# Nanobody substitutions against a clostridial Dabb family protein

The target was a Dabb family protein from Clostridium sp.

Target sequence: MIRHIVMWKLKDNALSSSKIENAVKLKNLLINLKHDIKEIKSISVNVDSSNIEDNYDIILTADFDSFEDLTTYQNHPKHVEVAKFVSEIRLSRACIDYKI

Starting nanobody, numbered sequentially along the chain: QVQLQESGGGLVQPGGSLRLSCAASGDTSGISRMGWYRQAPGHQRELVAVKFSSFLEIYTESVKGRFTISRDNARKMVYLQMNSLKPEDTAVYYCNARYFYDGDYWGDYYDYWGQGTQVTVSS

Backbone model:
């Protein structure tokens, strides 16, 4: 089992929307990928609630059976559409993948 | 290079409708999304609508429920249906295409712009 963790720091404003509005949109888009992408064994998405400026703003945790399935997920057309949206709202991205 | 050509602007009375069209030509293979921006005299260019996919469209708040963006990927066209037009919608409307050179959504992108089409809403 592979655990995929991604964190994003978001722009204060992007696409005529606030950071919080964009975080909620991103959360909903990511959670909905489970309906279309069978390789996702589990997924959770959470928005930071600390109000600490240096913290990242949103985290994804997802599990896959293998690194091959993770690659299939990342290249899936529906995931690519979400990645295009993310590219316009994010300041930075951090990612870790590990075996569980 | 991408070239964008807008059409469909004009003069209309308050409450009227217009449909803007934009054709993309040239090297369109790297276009990630298309949309519409507008600029009134003395104001900065602002987002009106962008379309990422069949289920992801972003509208500025002032046009929600009145404007609808649509895209024909086969013809490389994007459209903006503008209903219930108001005097504050008066602006030059610009077609936009965002282009990623190598599919790296973490890297650099370039915005292509049309020449603009005037929309005037006056009584």
């Amino acid at each position: 089992m592979i655990r995929h963790i991604v964190m994003w720091k978001l722009k204060d404003n992007a696409l005529s929307s606030s950071k919080i509005e964009n975080a909620v949109k991103l959360k909903n888009l990511l959670i909905n990928l489970k309906h279309d992408i069978k390789e996702i064994k589990s997924i959770s998405v959470n928005v930071d609630s600390s109000n600490i400026e240096d913290n990242y703003d949103i985290i994804l945790t997802a599990d896959f059976d293998s690194f091959e399935d993770l690659t299939t997920y990342q290249n899936h057309p529906k995931h690519v559409e979400v990645a295009k949206f993310v590219s316009e709202i994010r300041l930075s991205r951090a990612c870790i993948d590990y075996k569980i | 290079q991408v070239q964008l050509q807008e059409s469909g602007g004009g003069l209309v009375q308050p409450g009227g409708s217009l449909r803007l069209s934009c054709a993309a030509s040239g090297d369109t293979s790297g276009i990630s999304r298309m949309g519409w921006y507008r600029q009134a005299p003395g104001h900065q260019r602002e987002l009106v609508a962008v379309k990422f996919s069949s289920f992801l469209e972003i509208y500025t708040e002032s046009v929600k429920g009145r404007f609808t963006i649509s895209r024909d990927n086969a013809r490389k066209m994007v459209y903006l249906q503008m209903n219930s037009l108001k005097p504050e919608d008066t602006a030059v409307y610009y077609c936009n295409a965002r282009y990623f050179y190598d599919g790296d959504y973490w890297g650099d992108y370039y915005d292509y712009w049309g020449q603009g089409t005037q929309v005037t809403v006056s009584s």

All structures and outcomes here were computed, with each effect judged at a predicted interface rather than measured.

## 1. L56Y

L56Y scored far below the starting design. The binder's Leu56, in CDR2, had rested against the target's Leu29 and Phe85, whereas the mutant could not be placed reliably. This hydrophobic patch probably suited a compact aliphatic side chain better than a long ring with a polar tip.

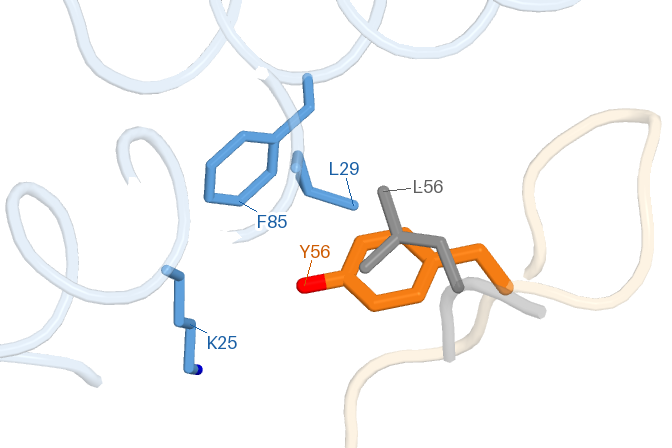
L56Y near target Lys25, Leu29 and Phe85, with the old side chain gray, the new one orange and target residues blue. Throughout, dashed lines are the polar contacts of just the one model drawn; a bond that most other predictions lack is treated as absent in the text.

## 2. F52Y

F52Y was predicted to improve binding and became the template. In CDR2, Phe52 had contacted the target's Leu15, Lys84, Phe85 and Glu88. Tyrosine kept the Lys84 and Phe85 packing, exchanged Leu15 for Glu81 and hydrogen-bonded to Glu88. The binder's Phe55 and Leu56 also gained backbone hydrogen bonds to Glu81. The hydroxyl likely paid off by giving the carboxylate a partner while preserving the ring.

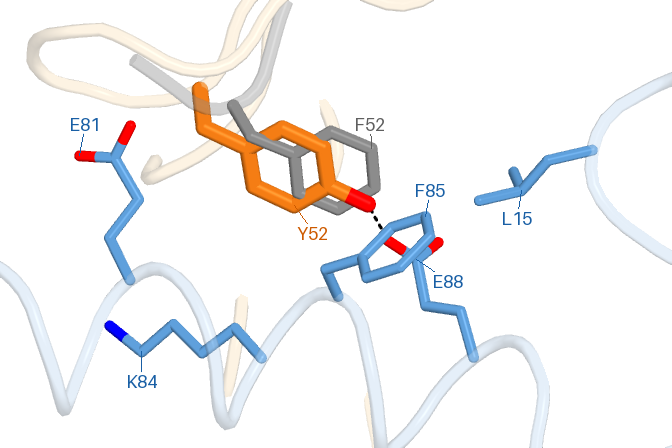
F52Y with target Leu15, Glu81, Lys84, Phe85 and Glu88.

## 3. Y52P

The calculation strongly disfavored Y52P, which had no dependable binding pose. Proline could supply neither Tyr52's broad contact with the target helix nor its hydrogen bond to Glu88, and may also have distorted CDR2.

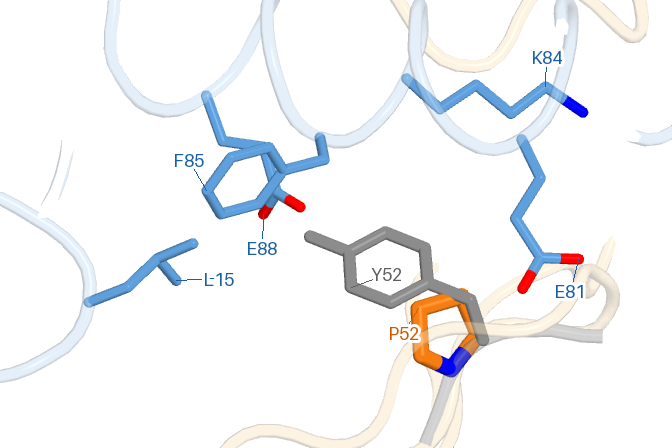
Y52P overlaid on the template's pose, near target Glu81, Lys84, Phe85 and Glu88.

## 4. S32L/R33A/S53V

S32L/R33A/S53V ranked far worse than the template, and its placement was uncertain. In CDR1, Ser32 had touched the target's Lys84 and Arg33 had formed a salt bridge with Glu88, while Ser53 in CDR2 had hydrogen-bonded to Glu81. Nonpolar replacements could make neither polar interaction, though the blame could not be divided.

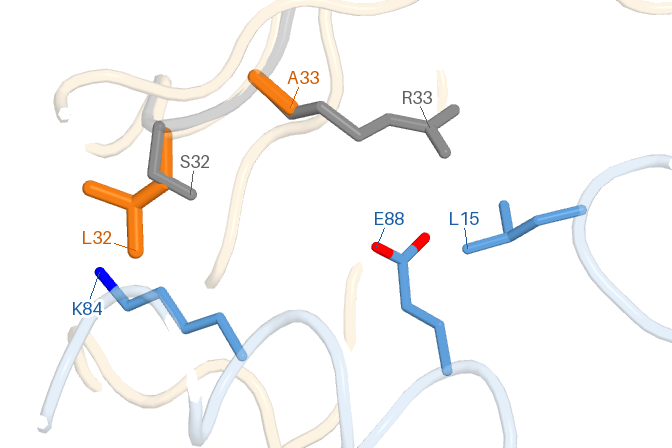
R33A and S32L overlaid on the template's pose, near target Leu15, Lys84 and Glu88.

## 5. R33G/F100L/Y105D

R33G/F100L/Y105D was predicted to be very harmful, leaving no trustworthy pose. Besides removing the Arg33 salt bridge, it took away two CDR3 rings: Phe100 had lain against the target's Lys84 and Glu88, and Tyr105 had only grazed Asn75, Ala83, Ser87 and Arg90. The lost charge was a plausible cause, but was not tested alone here.

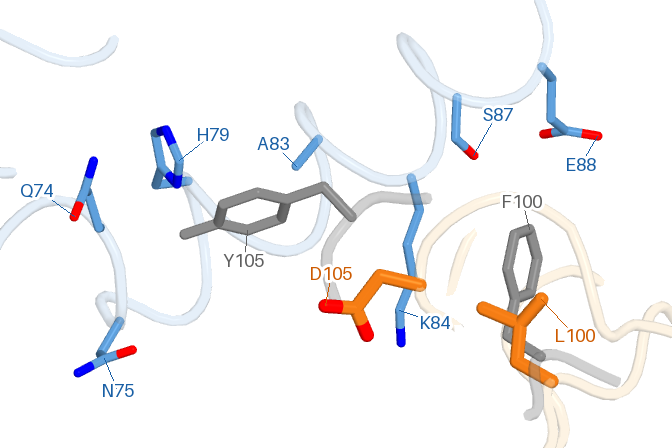
Y105D and F100L overlaid on the template's pose, near target Asn75, Ala83, Lys84, Ser87 and Glu88.

## 6. Y109N

Y109N scored about level with the template, which was retained. Tyr109 in CDR3 had only brushed the target's Glu88, and asparagine made no lasting contact, so the ring apparently contributed little in this setting.

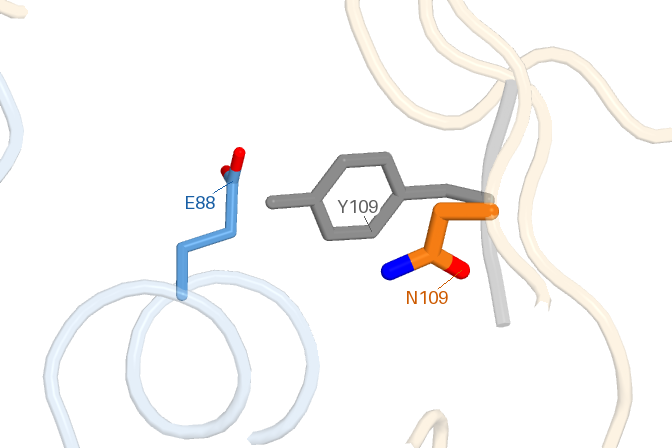
Y109N beside target Glu88.

## 7. R33G

R33G alone was predicted to impair binding severely, and no reliable pose emerged. Arg33 had both leaned on the target's Glu88 and paired with its charge. Losing that side chain was sufficient for a large drop, so the other substitutions in mutant 5 need not have been harmful.

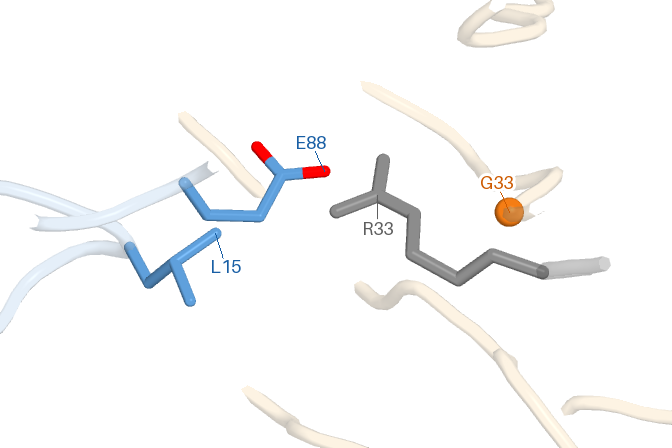
R33G with target Leu15 and Glu88.

## 8. Y105N/W106P/Y109F

The calculation favored Y105N/W106P/Y109F, making it the new template. Within CDR3, Asn105 only skimmed the target's Ser87 and Arg90. Pro106 kept tryptophan's contact with Arg90 but not with Arg93, and Phe109 lost the faint touch on Glu88. These thinner contacts did not explain the gain. Proline may have steadied the loop, but no substitution could be credited individually.

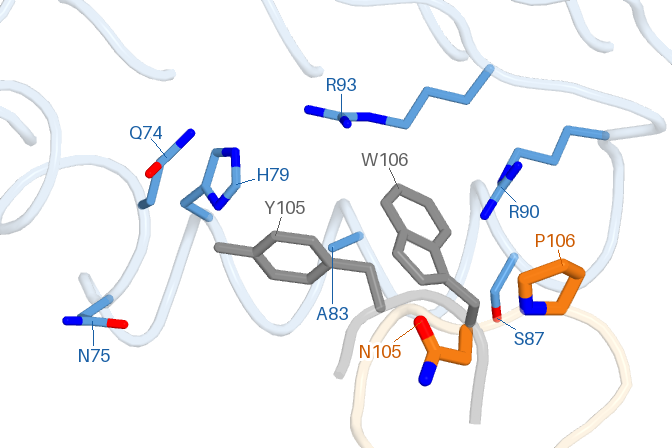
W106P and Y105N near target Ser87, Arg90 and Arg93.

## 9. R33S

R33S scored far below the template. Short, neutral serine scarcely reached the target's Glu88, and the salt bridge disappeared. The binder also lost contacts from Leu56 to Phe85 and from Ile58 to Leu15, although framework Leu47 gained a backbone hydrogen bond to Ser16. Together with R33G, this suggested that position 33 needed reach and positive charge.

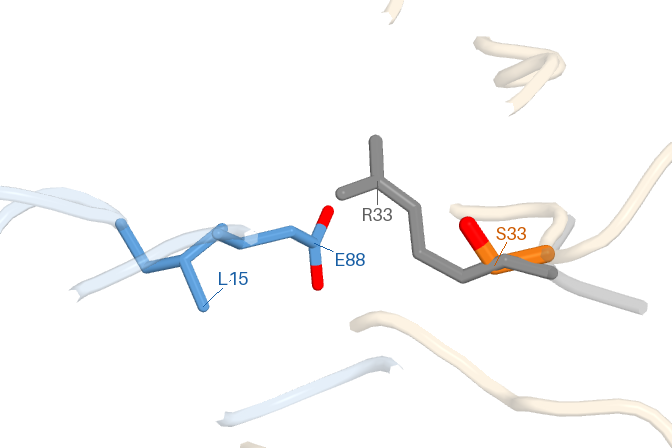
R33S with target Leu15 and Glu88.

## 10. R33Y/F55G/P106V

R33Y/F55G/P106V ranked much worse, with no credible pose. Tyrosine offered bulk but no charge for the target's Glu88. Glycine removed the Phe55 ring that had covered Lys78 and Glu81, and valine replaced the proline lying against Arg90. The lost salt bridge could have sufficed, leaving the other two effects unknown.

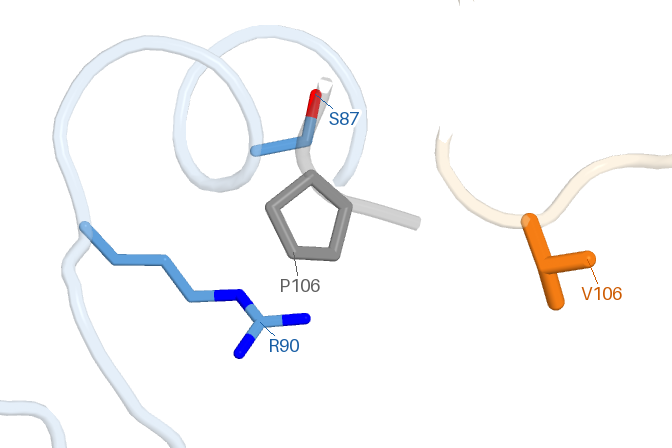
P106V overlaid on the template's pose, near target Ser87 and Arg90.

## 11. R33M/F100W/P106E

R33M/F100W/P106E was strongly disfavored and could not be docked with confidence. Methionine approached arginine's length but could not form a salt bridge with the target's Glu88. Tryptophan enlarged the ring beside Lys84 and Glu88, and Glu106 might in principle have paired with Arg90, but any benefit was undetectable.

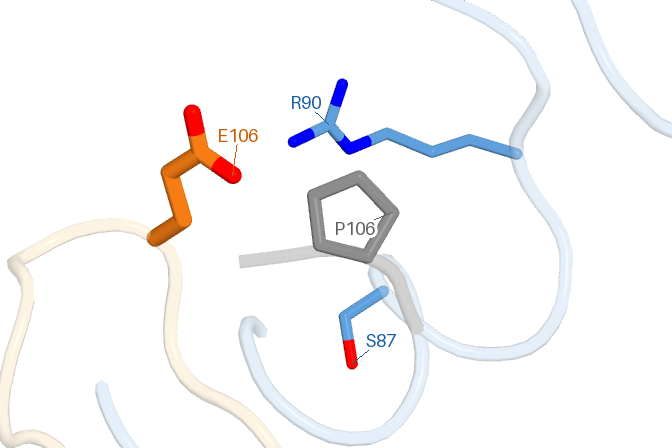
P106E overlaid on the template's pose, near target Ser87 and Arg90.

## 12. S32N

S32N was predicted to be harmless but no better, so the template kept serine. Both residues rested against the target's Lys84, suggesting that this arrangement had room for a slightly larger polar side chain.

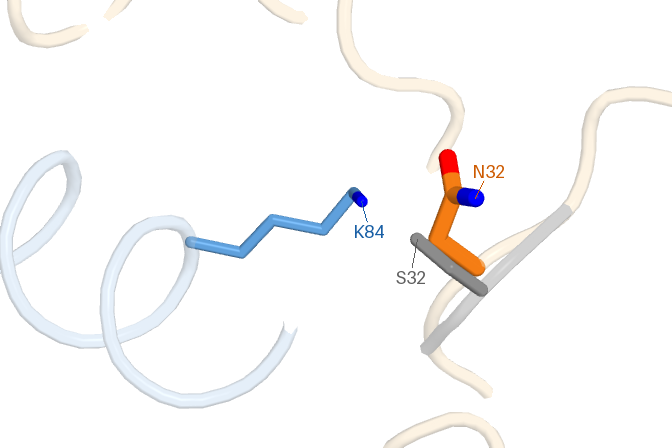
S32N beside target Lys84.

## 13. Y52N/R98G/G107Q

Y52N/R98G/G107Q scored far below the template, without a convincing pose. It removed two partners of the target's Glu88: the hydrogen-bonding Tyr52 and CDR3's Arg98, which had made a second salt bridge. Asparagine was also probably too small to replace the ring's packing. Gly107 had merely grazed Ser87, and the individual effects remained unresolved.

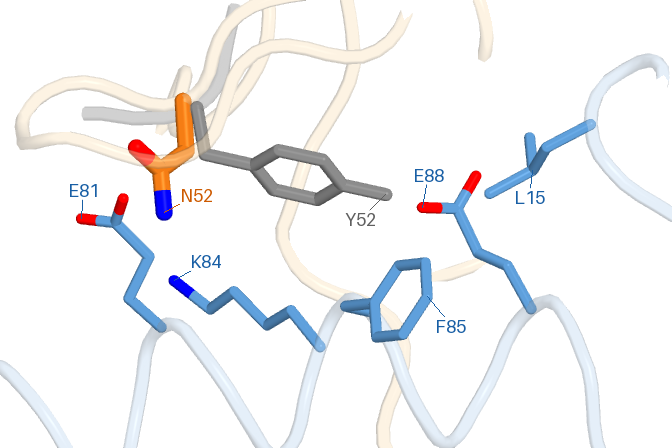
Y52N overlaid on the template's pose, near target Glu81, Lys84, Phe85 and Glu88.

## 14. S53G/D104N/G107P

S53G/D104N/G107P was predicted to be helpful and was carried forward as the template. Pro107 settled against the target's Ser87 and Arg90, where glycine had hardly made contact. Asn104, like aspartate, only brushed Arg90, and Gly53 gave up serine's hydrogen bond to Glu81.

Elsewhere, the binder's Ser32 and Tyr52 gained backbone hydrogen bonds to Lys84 and Phe55 reached Pro77, while Ser54 lost a hydrogen bond to Glu81 and Ile58 left Leu15. Added proline packing and a reseated CDR2 were both plausible contributors, but neither was isolated.

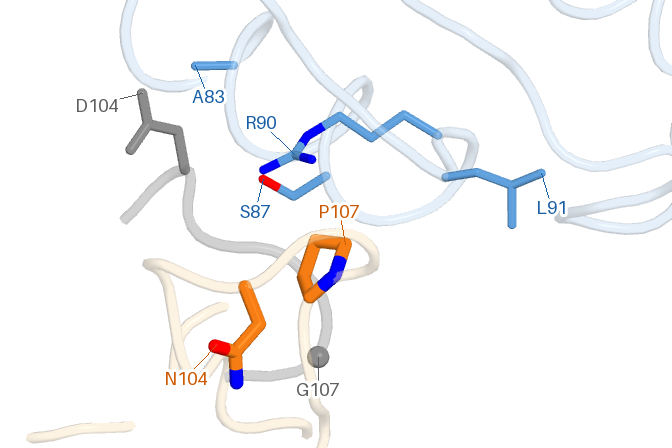
G107P and D104N near target Ala83, Ser87, Arg90 and Leu91.

## 15. S32N

On this template, S32N ranked far worse. Ser32's backbone hydrogen bond to the target's Lys84 gave way to a glancing contact. Tyr52 lost its backbone bond to the same lysine, and contacts from Phe100 to Ser87 and Asn105 to Ser92 also vanished. The new arrangement around Lys84 apparently could not accommodate a substitution that the earlier one had tolerated.

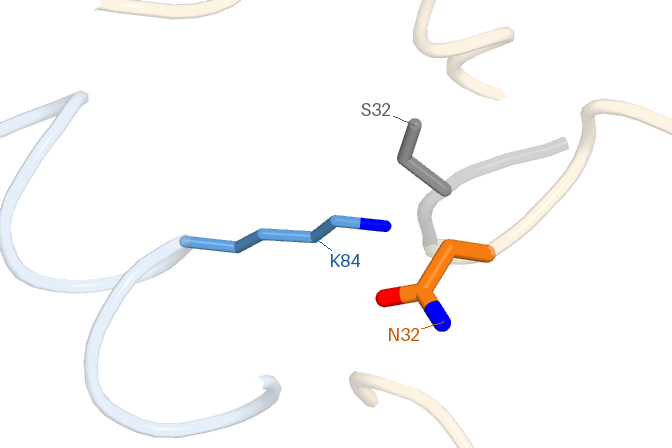
S32N beside target Lys84, with the template overlaid on the mutant's pose.

## 16. G53N/F55Y/F100S

G53N/F55Y/F100S was predicted to impair binding greatly. Phe100 had spanned the target's Lys84, Ser87 and Glu88, whereas serine just brushed Lys84. Tyr55 added a hydrogen bond to the Lys78 backbone but lost Pro77, and Asn53 stayed marginal to Glu81. Binder Ser54 regained its Glu81 hydrogen bond, but both backbone bonds to Lys84 disappeared. Losing the Phe100 ring was a likely, though unproven, cause.

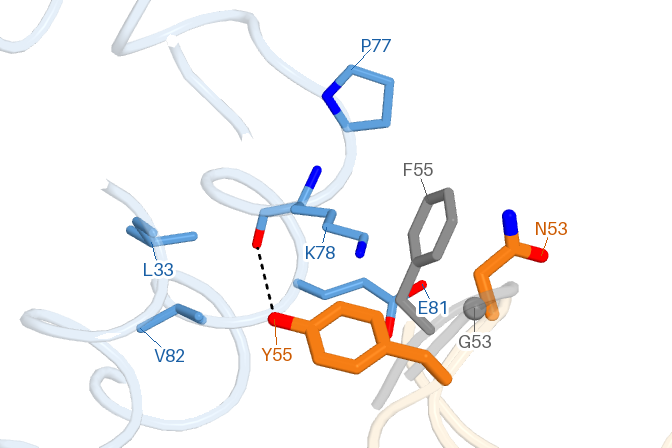
F55Y and G53N near target Pro77, Lys78, Glu81 and Val82.

## 17. R33G/L56G/R98G

The calculation heavily disfavored R33G/L56G/R98G, whose pose was unreliable. The glycines removed both salt bridges to the target's Glu88, along with Leu56's packing against Leu29, Glu81 and Phe85. Since R33G alone had been so damaging, this said little about the other positions.

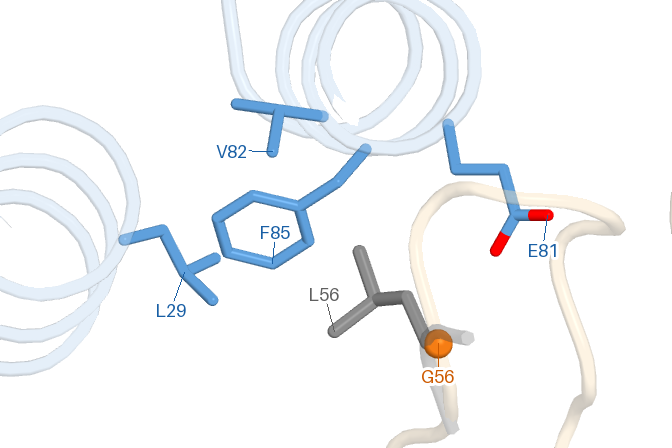
L56G overlaid on the template's pose, near target Leu29, Glu81, Val82 and Phe85.

## The best design and what the predictions favored

Mutant 14 was the best overall, carrying F52Y/S53G/D104N/Y105N/W106P/G107P/Y109F. It ranked far better than the starting design and had a confidently predicted interface.

Final sequence: QVQLQESGGGLVQPGGSLRLSCAASGDTSGISRMGWYRQAPGHQRELVAVKYGSFLEIYTESVKGRFTISRDNARKMVYLQMNSLKPEDTAVYYCNARYFYDGNNPPDFYDYWGQGTQVTVSS

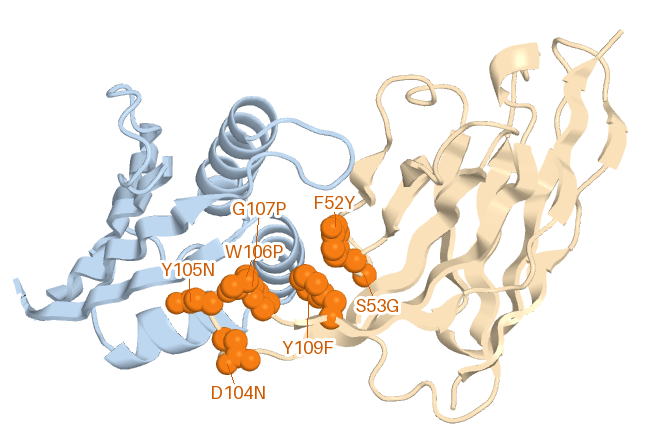
The final complex, with the target pale blue, the binder pale orange and side chains differing from the start as orange spheres.

The predictions favored a binder gripping the target's helical face from Pro77 to Glu88. Glu88 was best served by positive charge and a hydrogen-bond donor, supplied by Arg33, Arg98 and Tyr52. Single substitutions supported Arg33 and Tyr52, while Arg98 was only changed in combination.

Around that polar center, the favored design had compact, hydrophobic Leu56 against the target's Leu29 and Phe85, and the Phe55 and Phe100 rings along the helix, though neither ring was tested alone. Binder backbone hydrogen bonds engaged Glu81 and Lys84, with the latter apparently needing a small residue at position 32. In CDR3, Asn105, Pro106 and Pro107 covered the target's Ser87 and Arg90 through Arg93, with Asn105 hydrogen-bonding to Arg90 and the Arg93 backbone.

The calculations argued against an uncharged residue at binder position 33, proline at 52, tyrosine at 56, and asparagine at 32 once the backbone bonds to Lys84 had formed.